# Mutating a nanobody against Psittacicella thioredoxin

## The starting design

The starting design is a 126-residue nanobody that sits against thioredoxin from Psittacicella, mainly through CDR3. Every structure and binding effect here is computed rather than measured.

Target: MSNFVHELKDAEFNEKVTNKDANLGLVLVDFWAHWCGPCLQLAPFVEEVAEKLQGKVTVYKYEVFPEENQEARVLHGVRNIPTILLFKDGVLVDRRVGCLESNNVEELLTFVEKHL

Starting nanobody: QVQLQESGGGLVQAGGSLRLSCAASGGTSSIQAMAWFRQAPGKAREFAAGINVRDGKTDYEDSVKGRFTISRDNAKNTMYLQMNSLKPEDTAVYYCAASRLYFLEPLDPEEDYDYWGKGTQVTVSS

Co-folded model of the target and the binder:
């Protein structure tokens, strides 16, 4: 279990991600599946961003199953994995689709930091 | 990295059949989806058929459904498009495309494909 990236289910999505009255700050949601090779390749970089930006961004992973975790995925237009969404104070402010183009975390850090 | 090579195009009379092949090489383990797109003269490139590599789920553009069949040989990293009952409006350059993304929705958005072949001409004469 990661100390920096937390599991997220549909039932918790509003409370933890989209509730505009909760002062949630910047929240990153990583949409993935355990059988998705490219998602697994991205995961260490998401973990590294979460660690490097502790206190500045809250990072979740949302495991996609066709029948269980679908509501937030569909509502926010996630049609491919891996996909990363950024929310600021409950409002979707950015998205990133696919793996990193490089083997370093800087691409993902830049993506997140522009919203800090 | 990933390289895609189409083959099997050519000239065929209306009502005939062709089978296109797309051989993938290079970092092919990253490929999660493959598709055929086509571009008729003077028109935008459009989706024809696609397949998810992991589960074999397929999608077809409506005008080819029932006439075209997409398939994949996992051992050869090769995708095929069997085109039956061909019509003059099927005349186009056919492009093989591949994606590192797993598609949760239909396979048709062109922007979700990372790798492209150079295309093979299919001409259907009346």
């Amino acid at each position: 279990m990661s100390n920096f990236v937390h599991e997220l289910k549909d039932a918790e999505f509003n409370e933890k991600v989209t509730n505009k009255d909760a002062n949630l700050g910047l929240v990153l949601v990583d949409f993935w599946a355990h059988w998705c090779g490219p998602c697994l390749q991205l995961a260490p970089f998401v973990e590294e961003v979460a660690e490097k930006l502790q206190g500045k961004v809250t990072v979740y992973k949302y495991e996609v199953f066709p029948e269980e975790n679908q509501e937030a995925r569909v509502l926010h237009g996630v049609r491919n994995i891996p996909t990363i969404l950024l929310f600021k104070d409950g409002v979707l402010v950015d998205r990133r689709v696919g793996c990193l183009e490089s083997n370093n975390v800087e691409e993902l850090l830049t993506f997140v930091e522009k919203h800090l | 990295q990933v390289q895609l090579q189409e083959s099997g195009g050519g000239l065929v009379q209306a009502g005939g059949s062709l089978r296109l092949s797309c051989a993938a090489s290079g970092g092919t383990s990253s490929i999660q989806a493959m598709a055929w797109f086509r571009q008729a003269p003077g028109k935008a490139r459009e989706f024809a058929a696609g397949i998810n590599v992991r589960d074999g789920k397929t999608d077809y553009e409506d005008s080819v459904k029932g006439r075209f069949t997409i398939s994949r040989d996992n051992a050869k990293n090769t995708m095929y498009l069997q085109m039956n009952s061909l019509k003059p409006e099927d005349t186009a350059v056919y492009y093989c495309a591949a994606s590192r993304l797993y598609f949760l929705e239909p396979l048709d958005p062109e922007e979700d494909y990372d790798y492209w072949g150079k295309g093979t001409q299919v001409t259907v004469s009346s």

Numbering is sequential along each chain and follows no antibody scheme. In CDR3, Y102 and L104 make backbone hydrogen bonds to target I81 and R79, respectively, while L101 rests on target N80 and V97. Binder E105 forms a salt bridge with target R73, binder E111 and D112 with target R79, and binder R100 with target E101. Q32 in CDR1 touches target P38, and R54 in CDR2 lies against target W35.

## S30F/R54Y

In this model, S30F/R54Y appears to improve binding. S30 has no steady contact, whereas F30 covers target G37, P38 and Q41 on a helix. Y54 stays against target W35 without arginine's hydrogen bond to its backbone, and binder E111 loses its salt bridge. Added nonpolar contact may outweigh these losses, though neither mutation is isolated. This mutant becomes the parent, the design on which further mutations are made.

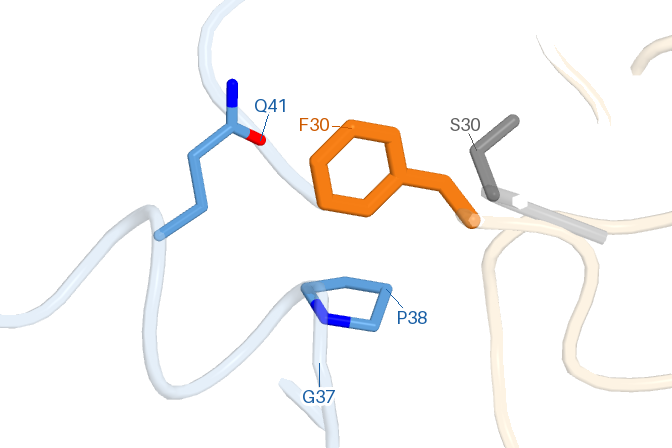
S30F beside target G37, P38 and Q41, with the old side chain gray, the new one orange and target residues blue. The close-ups each come from a single predicted structure, whose polar contacts are dashed; the discussion ignores those that don't recur across predictions.

## L101V

The binder bearing L101V is predicted to underperform the parent. Valine keeps target N80 and gains I81 but no longer reaches V97, suggesting that leucine's length matters. Binder F30 also loses target P38, and new contacts from binder L104 and D112 do not compensate. L101 stays.

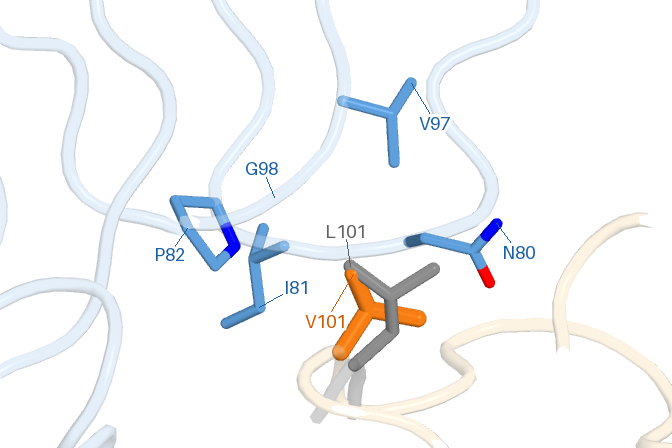
L101V near target N80, I81 and V97.

## P109E/D112F

The predicted affinity flag for P109E/D112F is flat. In CDR3, E109 adds a salt bridge to target R79, while F112 gives one up and touches target V97 instead. The changes may cancel, or both may matter little. Neither is kept.

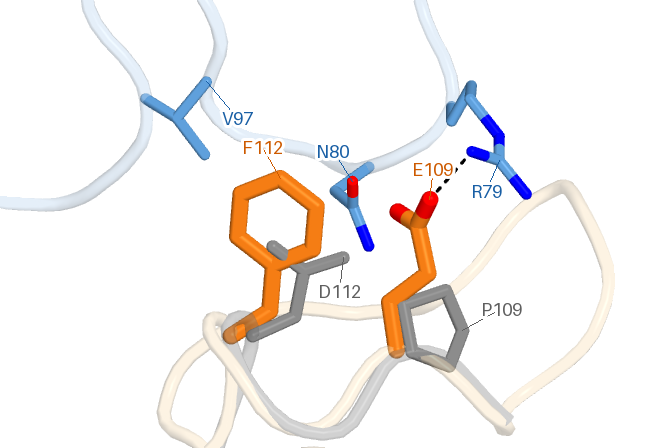
P109E/D112F with target R79, N80 and V97.

## F30N/F103Y

F30N/F103Y appears to weaken modelled binding. N30 trades the ring's broad contact with the helix for a hydrogen bond to target Q41. Binder position 103 only grazes the target with either ring, so lost packing at 30 is the likelier cause. The parent stands.

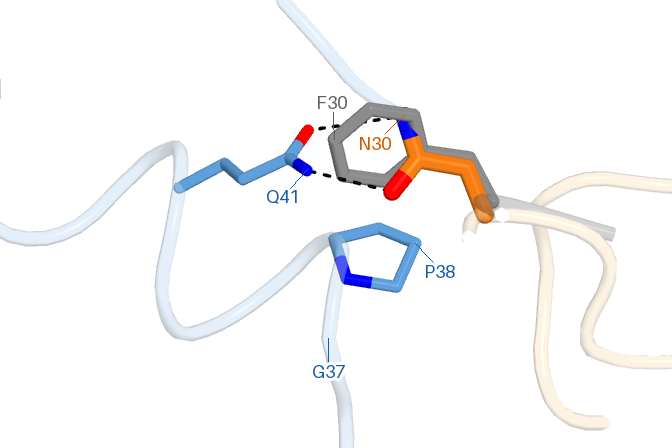
F30N beside target G37, P38 and Q41.

## F30L/Y54F

The F30L/Y54F mutant is predicted to outperform the parent. L30 keeps target P38 and Q41 while releasing G37, and F54 still lies on target W35. Leucine may fit the helix more comfortably, but the contacts alone do not explain the gain. Both mutations carry forward.

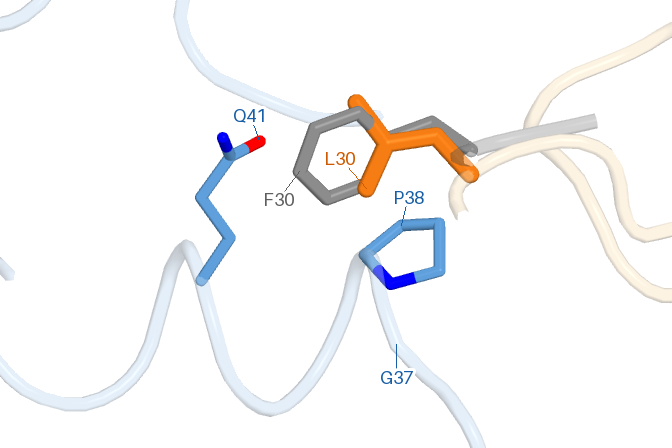
F30L beside target G37, P38 and Q41.

## Y102R/L104I

Predicted affinity for Y102R/L104I is sharply down. The mutant cannot be placed reliably, so its contacts are unknown. In the parent, Y102 touches target W35, F65 and I81, and L104 nestles among target V64, F65, R73 and V78 through N80. A charge at 102 or a beta branch at 104 could disrupt this packing. Both are dropped.

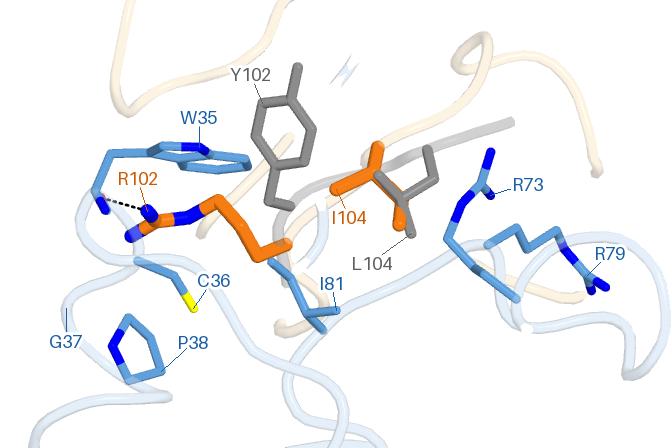
Y102R/L104I with target W35, R73, R79 and I81.

## L101F

In this model, L101F leaves the nanobody far worse at binding. The ring keeps target N80 and V97 and adds G98, but binder E105 and P106 lose backbone hydrogen bonds to target R79, and binder L104 leaves target N80. The extra bulk may displace the loop. L101 stays.

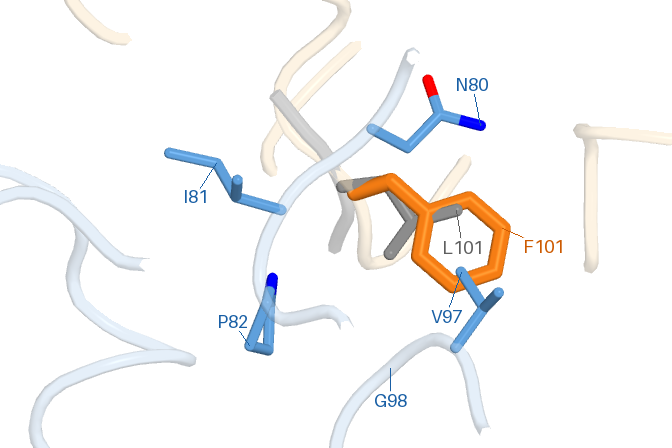
L101F near target N80, V97 and G98.

## F54W/L104V

The binder bearing F54W/L104V is predicted to fall far below the parent. W54 still meets target W35. V104 keeps its backbone hydrogen bond but loses target F65, V78 and N80. At target R79, binder E111 regains its salt bridge and binder P106 loses its hydrogen bond. Valine probably underfills its site, although tryptophan may also cost something. Neither is kept.

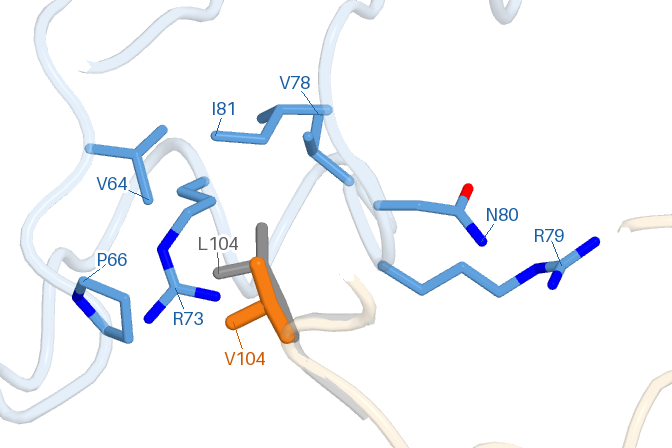
L104V among target V64, R73, V78, R79 and N80.

## L104F

The predicted affinity flag for L104F is up. Phenylalanine retains the backbone hydrogen bond and most of leucine's neighbours, exchanging target V78 for I81, while binder R100 gains target C99. The ring seems to fill the site well enough to offset losing binder E105's salt bridge and P106's hydrogen bond. This is the new parent.

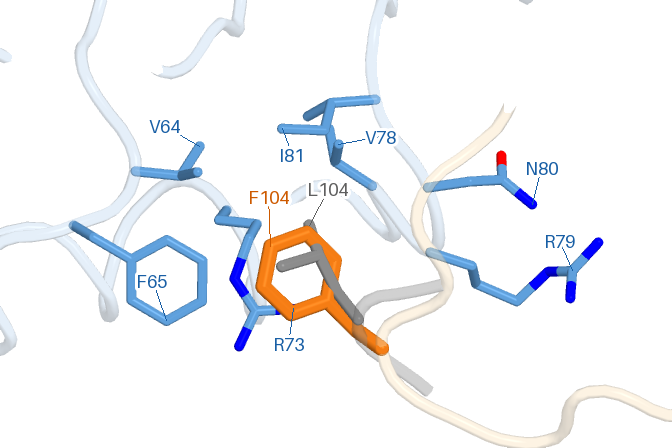
L104F among target V64, F65, R73, R79 and I81.

## R100I/F104Y

R100I/F104Y appears to reduce computed binding. I100 keeps target P38 and C99 but loses the salt bridge to target E101. Y104 gains target P66 while leaving F65, N80 and I81, perhaps to accommodate its hydroxyl. Either change could be responsible, and the parent stands.

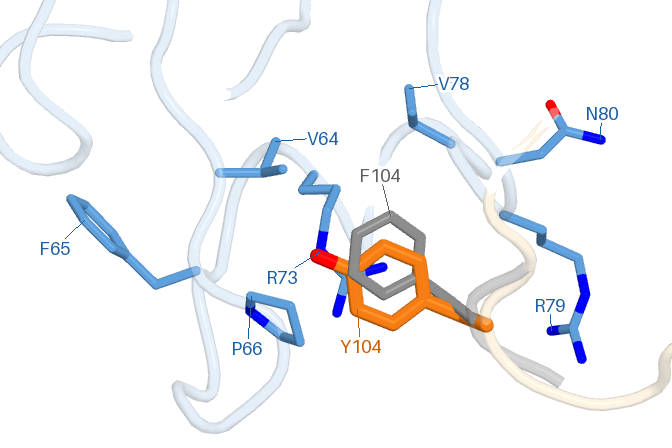
F104Y among target V64, F65, P66, R73 and R79.

## L30F

The L30F mutant is predicted to perform far worse than the parent. L30 touches only target P38 in this parent. F30 adds target Q41, and binder D112 gains a hydrogen bond to target N80, but binder R100 loses target P38. The ring may crowd this region despite its added contact. L30 stays.

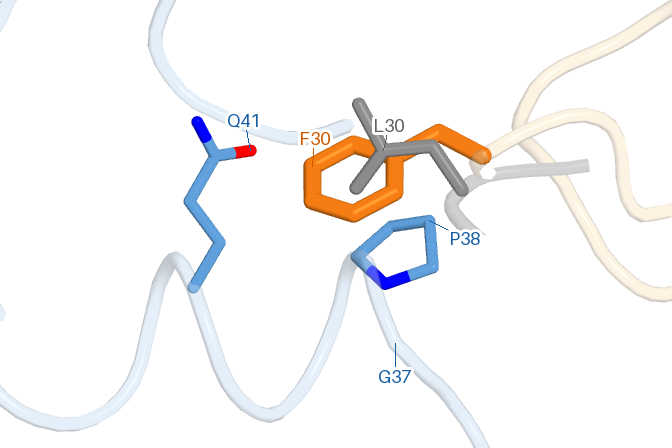
L30F beside target G37, P38 and Q41.

## L101Y/F104K

Expected affinity for L101Y/F104K is steeply down. No dependable arrangement emerges for the complex. Tyrosine may crowd leucine's place by target N80 and V97, as phenylalanine seems to, while lysine brings a charge where the ring meets target V64, F65 and I81. Both are dropped.

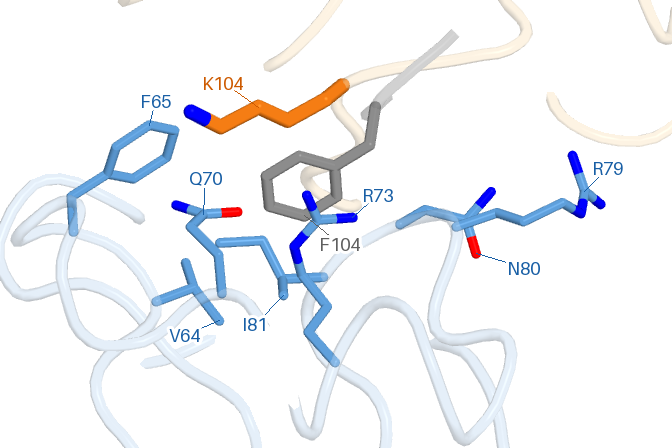
F104K laid onto the parent's pose, near target V64, F65, R73 and R79.

## F54Y/D112L

In this model, F54Y/D112L appears to strengthen binding. Y54 remains on target W35. D112 only skims target R79 and N80 in this parent, and L112 just brushes the latter. Binder Y102 and F104 both gain target P66, so the benefit may be indirect, and neither mutation can take sole credit. Both carry forward.

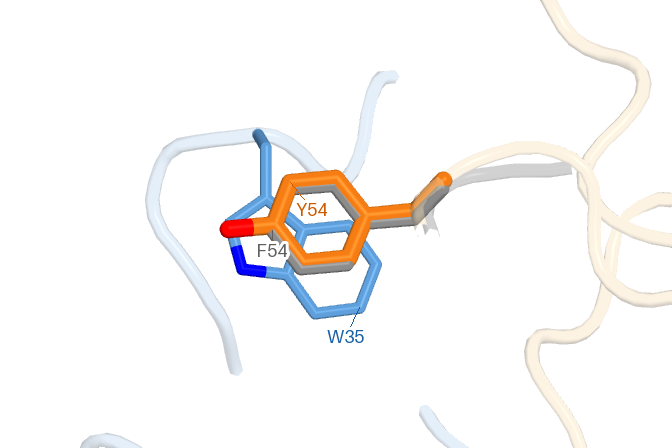
F54Y against target W35.

## Y54K/R100K

The binder bearing Y54K/R100K is predicted to trail the parent. K54 still touches target W35, and K100 keeps target P38 but loses C99. Binder Y102 and F104 switch from target P66 to F65. Flexible lysines may replace the flat ring and guanidinium surfaces poorly. The parent stands.

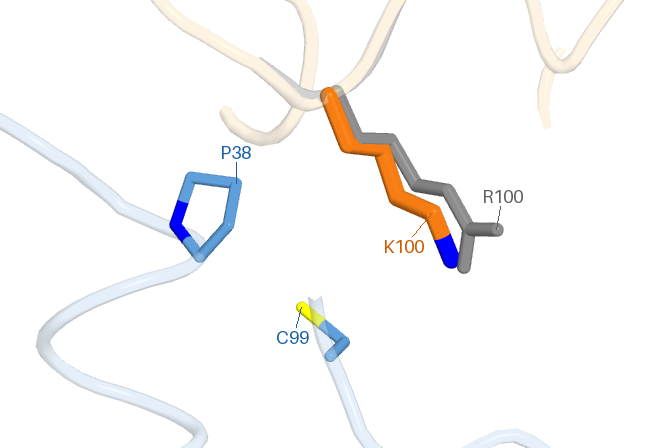
R100K with target P38 and C99.

## Y54A/Y102F

Predicted affinity for Y54A/Y102F is sharply down. A54 no longer holds target W35. F102 keeps target W35, I81 and its backbone hydrogen bond, but it and binder F104 lose target P66, with F104 gaining target I81. Losing the ring at 54 or the hydroxyl at 102 could explain the drop. Neither mutation is kept.

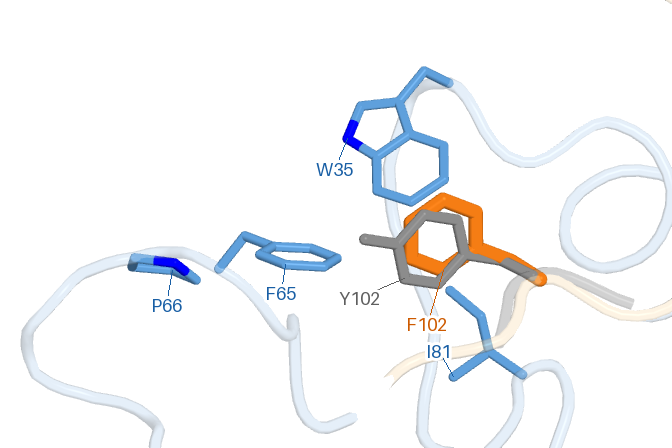
Y102F with target W35, F65, P66 and I81.

## Y54I/Y102F

Y54I/Y102F appears to leave modelled binding far weaker. I54 does reach target W35, while F102 again lacks target P66. This casts suspicion on Y102F, although isoleucine may also be a poor substitute for a ring. The parent stands.

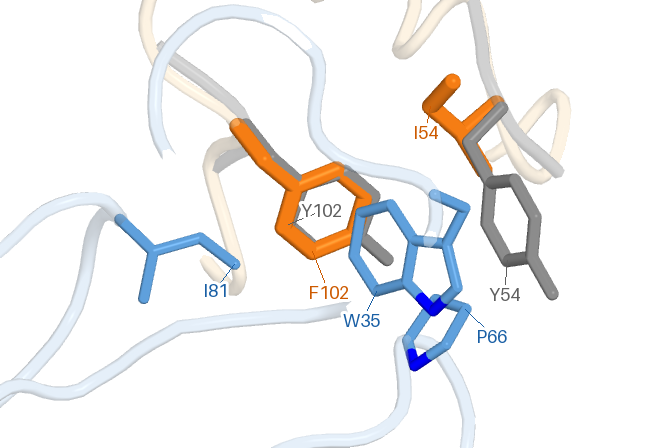
Y54I/Y102F with target W35, P66 and I81.

## Y54R/F104L

The Y54R/F104L mutant is predicted to underperform the parent by a wide margin. Both positions revert to their starting residues. R54 stays on target W35, L104 touches target F65 in place of P66, and binder Y102 also loses target P66. The result agrees with the earlier advantage of phenylalanine at 104, though R54 may contribute. Both are dropped.

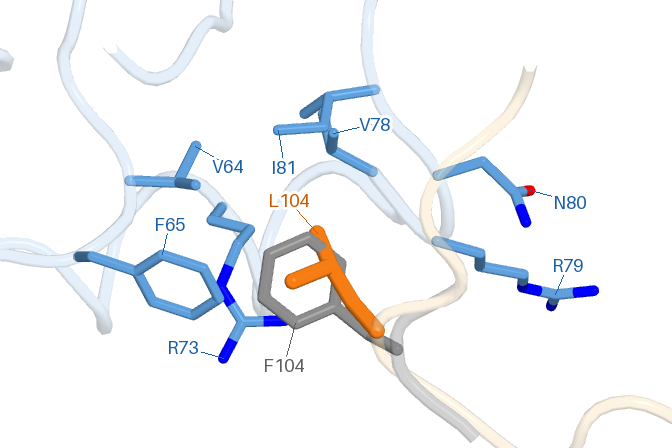
F104L among target V64, F65, R73 and R79.

## The final design: S30L/R54Y/L104F/D112L

The best design is the parent established by F54Y/D112L. It is predicted to bind far better than the start, with a confidently modelled interface.

Final nanobody: QVQLQESGGGLVQAGGSLRLSCAASGGTSLIQAMAWFRQAPGKAREFAAGINVYDGKTDYEDSVKGRFTISRDNAKNTMYLQMNSLKPEDTAVYYCAASRLYFFEPLDPEELYDYWGKGTQVTVSS

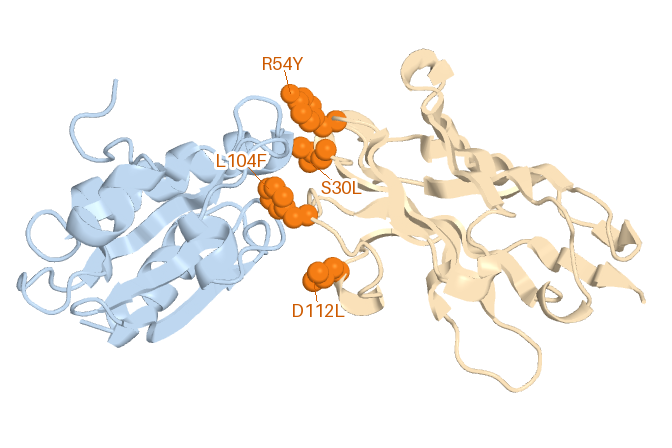
The final complex, with the target pale blue, the binder pale orange and side chains that differ from the start as orange spheres.

## What this target wants

The predictions favor closely fitted nonpolar and aromatic side chains around a CDR3 whose backbone bonds to target R79 and I81. Single mutations give the clearest preferences: phenylalanine over leucine at 104, by target V64 and R73; leucine over valine or phenylalanine at 101, by target N80 and V97; and leucine over phenylalanine at 30, on target P38.

Paired mutations suggest, less firmly, keeping Y102 against target W35, P66 and I81, tyrosine or phenylalanine at 54 against target W35, and R100 against target P38 and C99. The starting salt bridges are absent from the final interface and appear dispensable.

The predictions argue against rings at binder positions 30 and 101 and, more tentatively, against beta-branched residues at 104 or positive charges at 54, 102 and 104.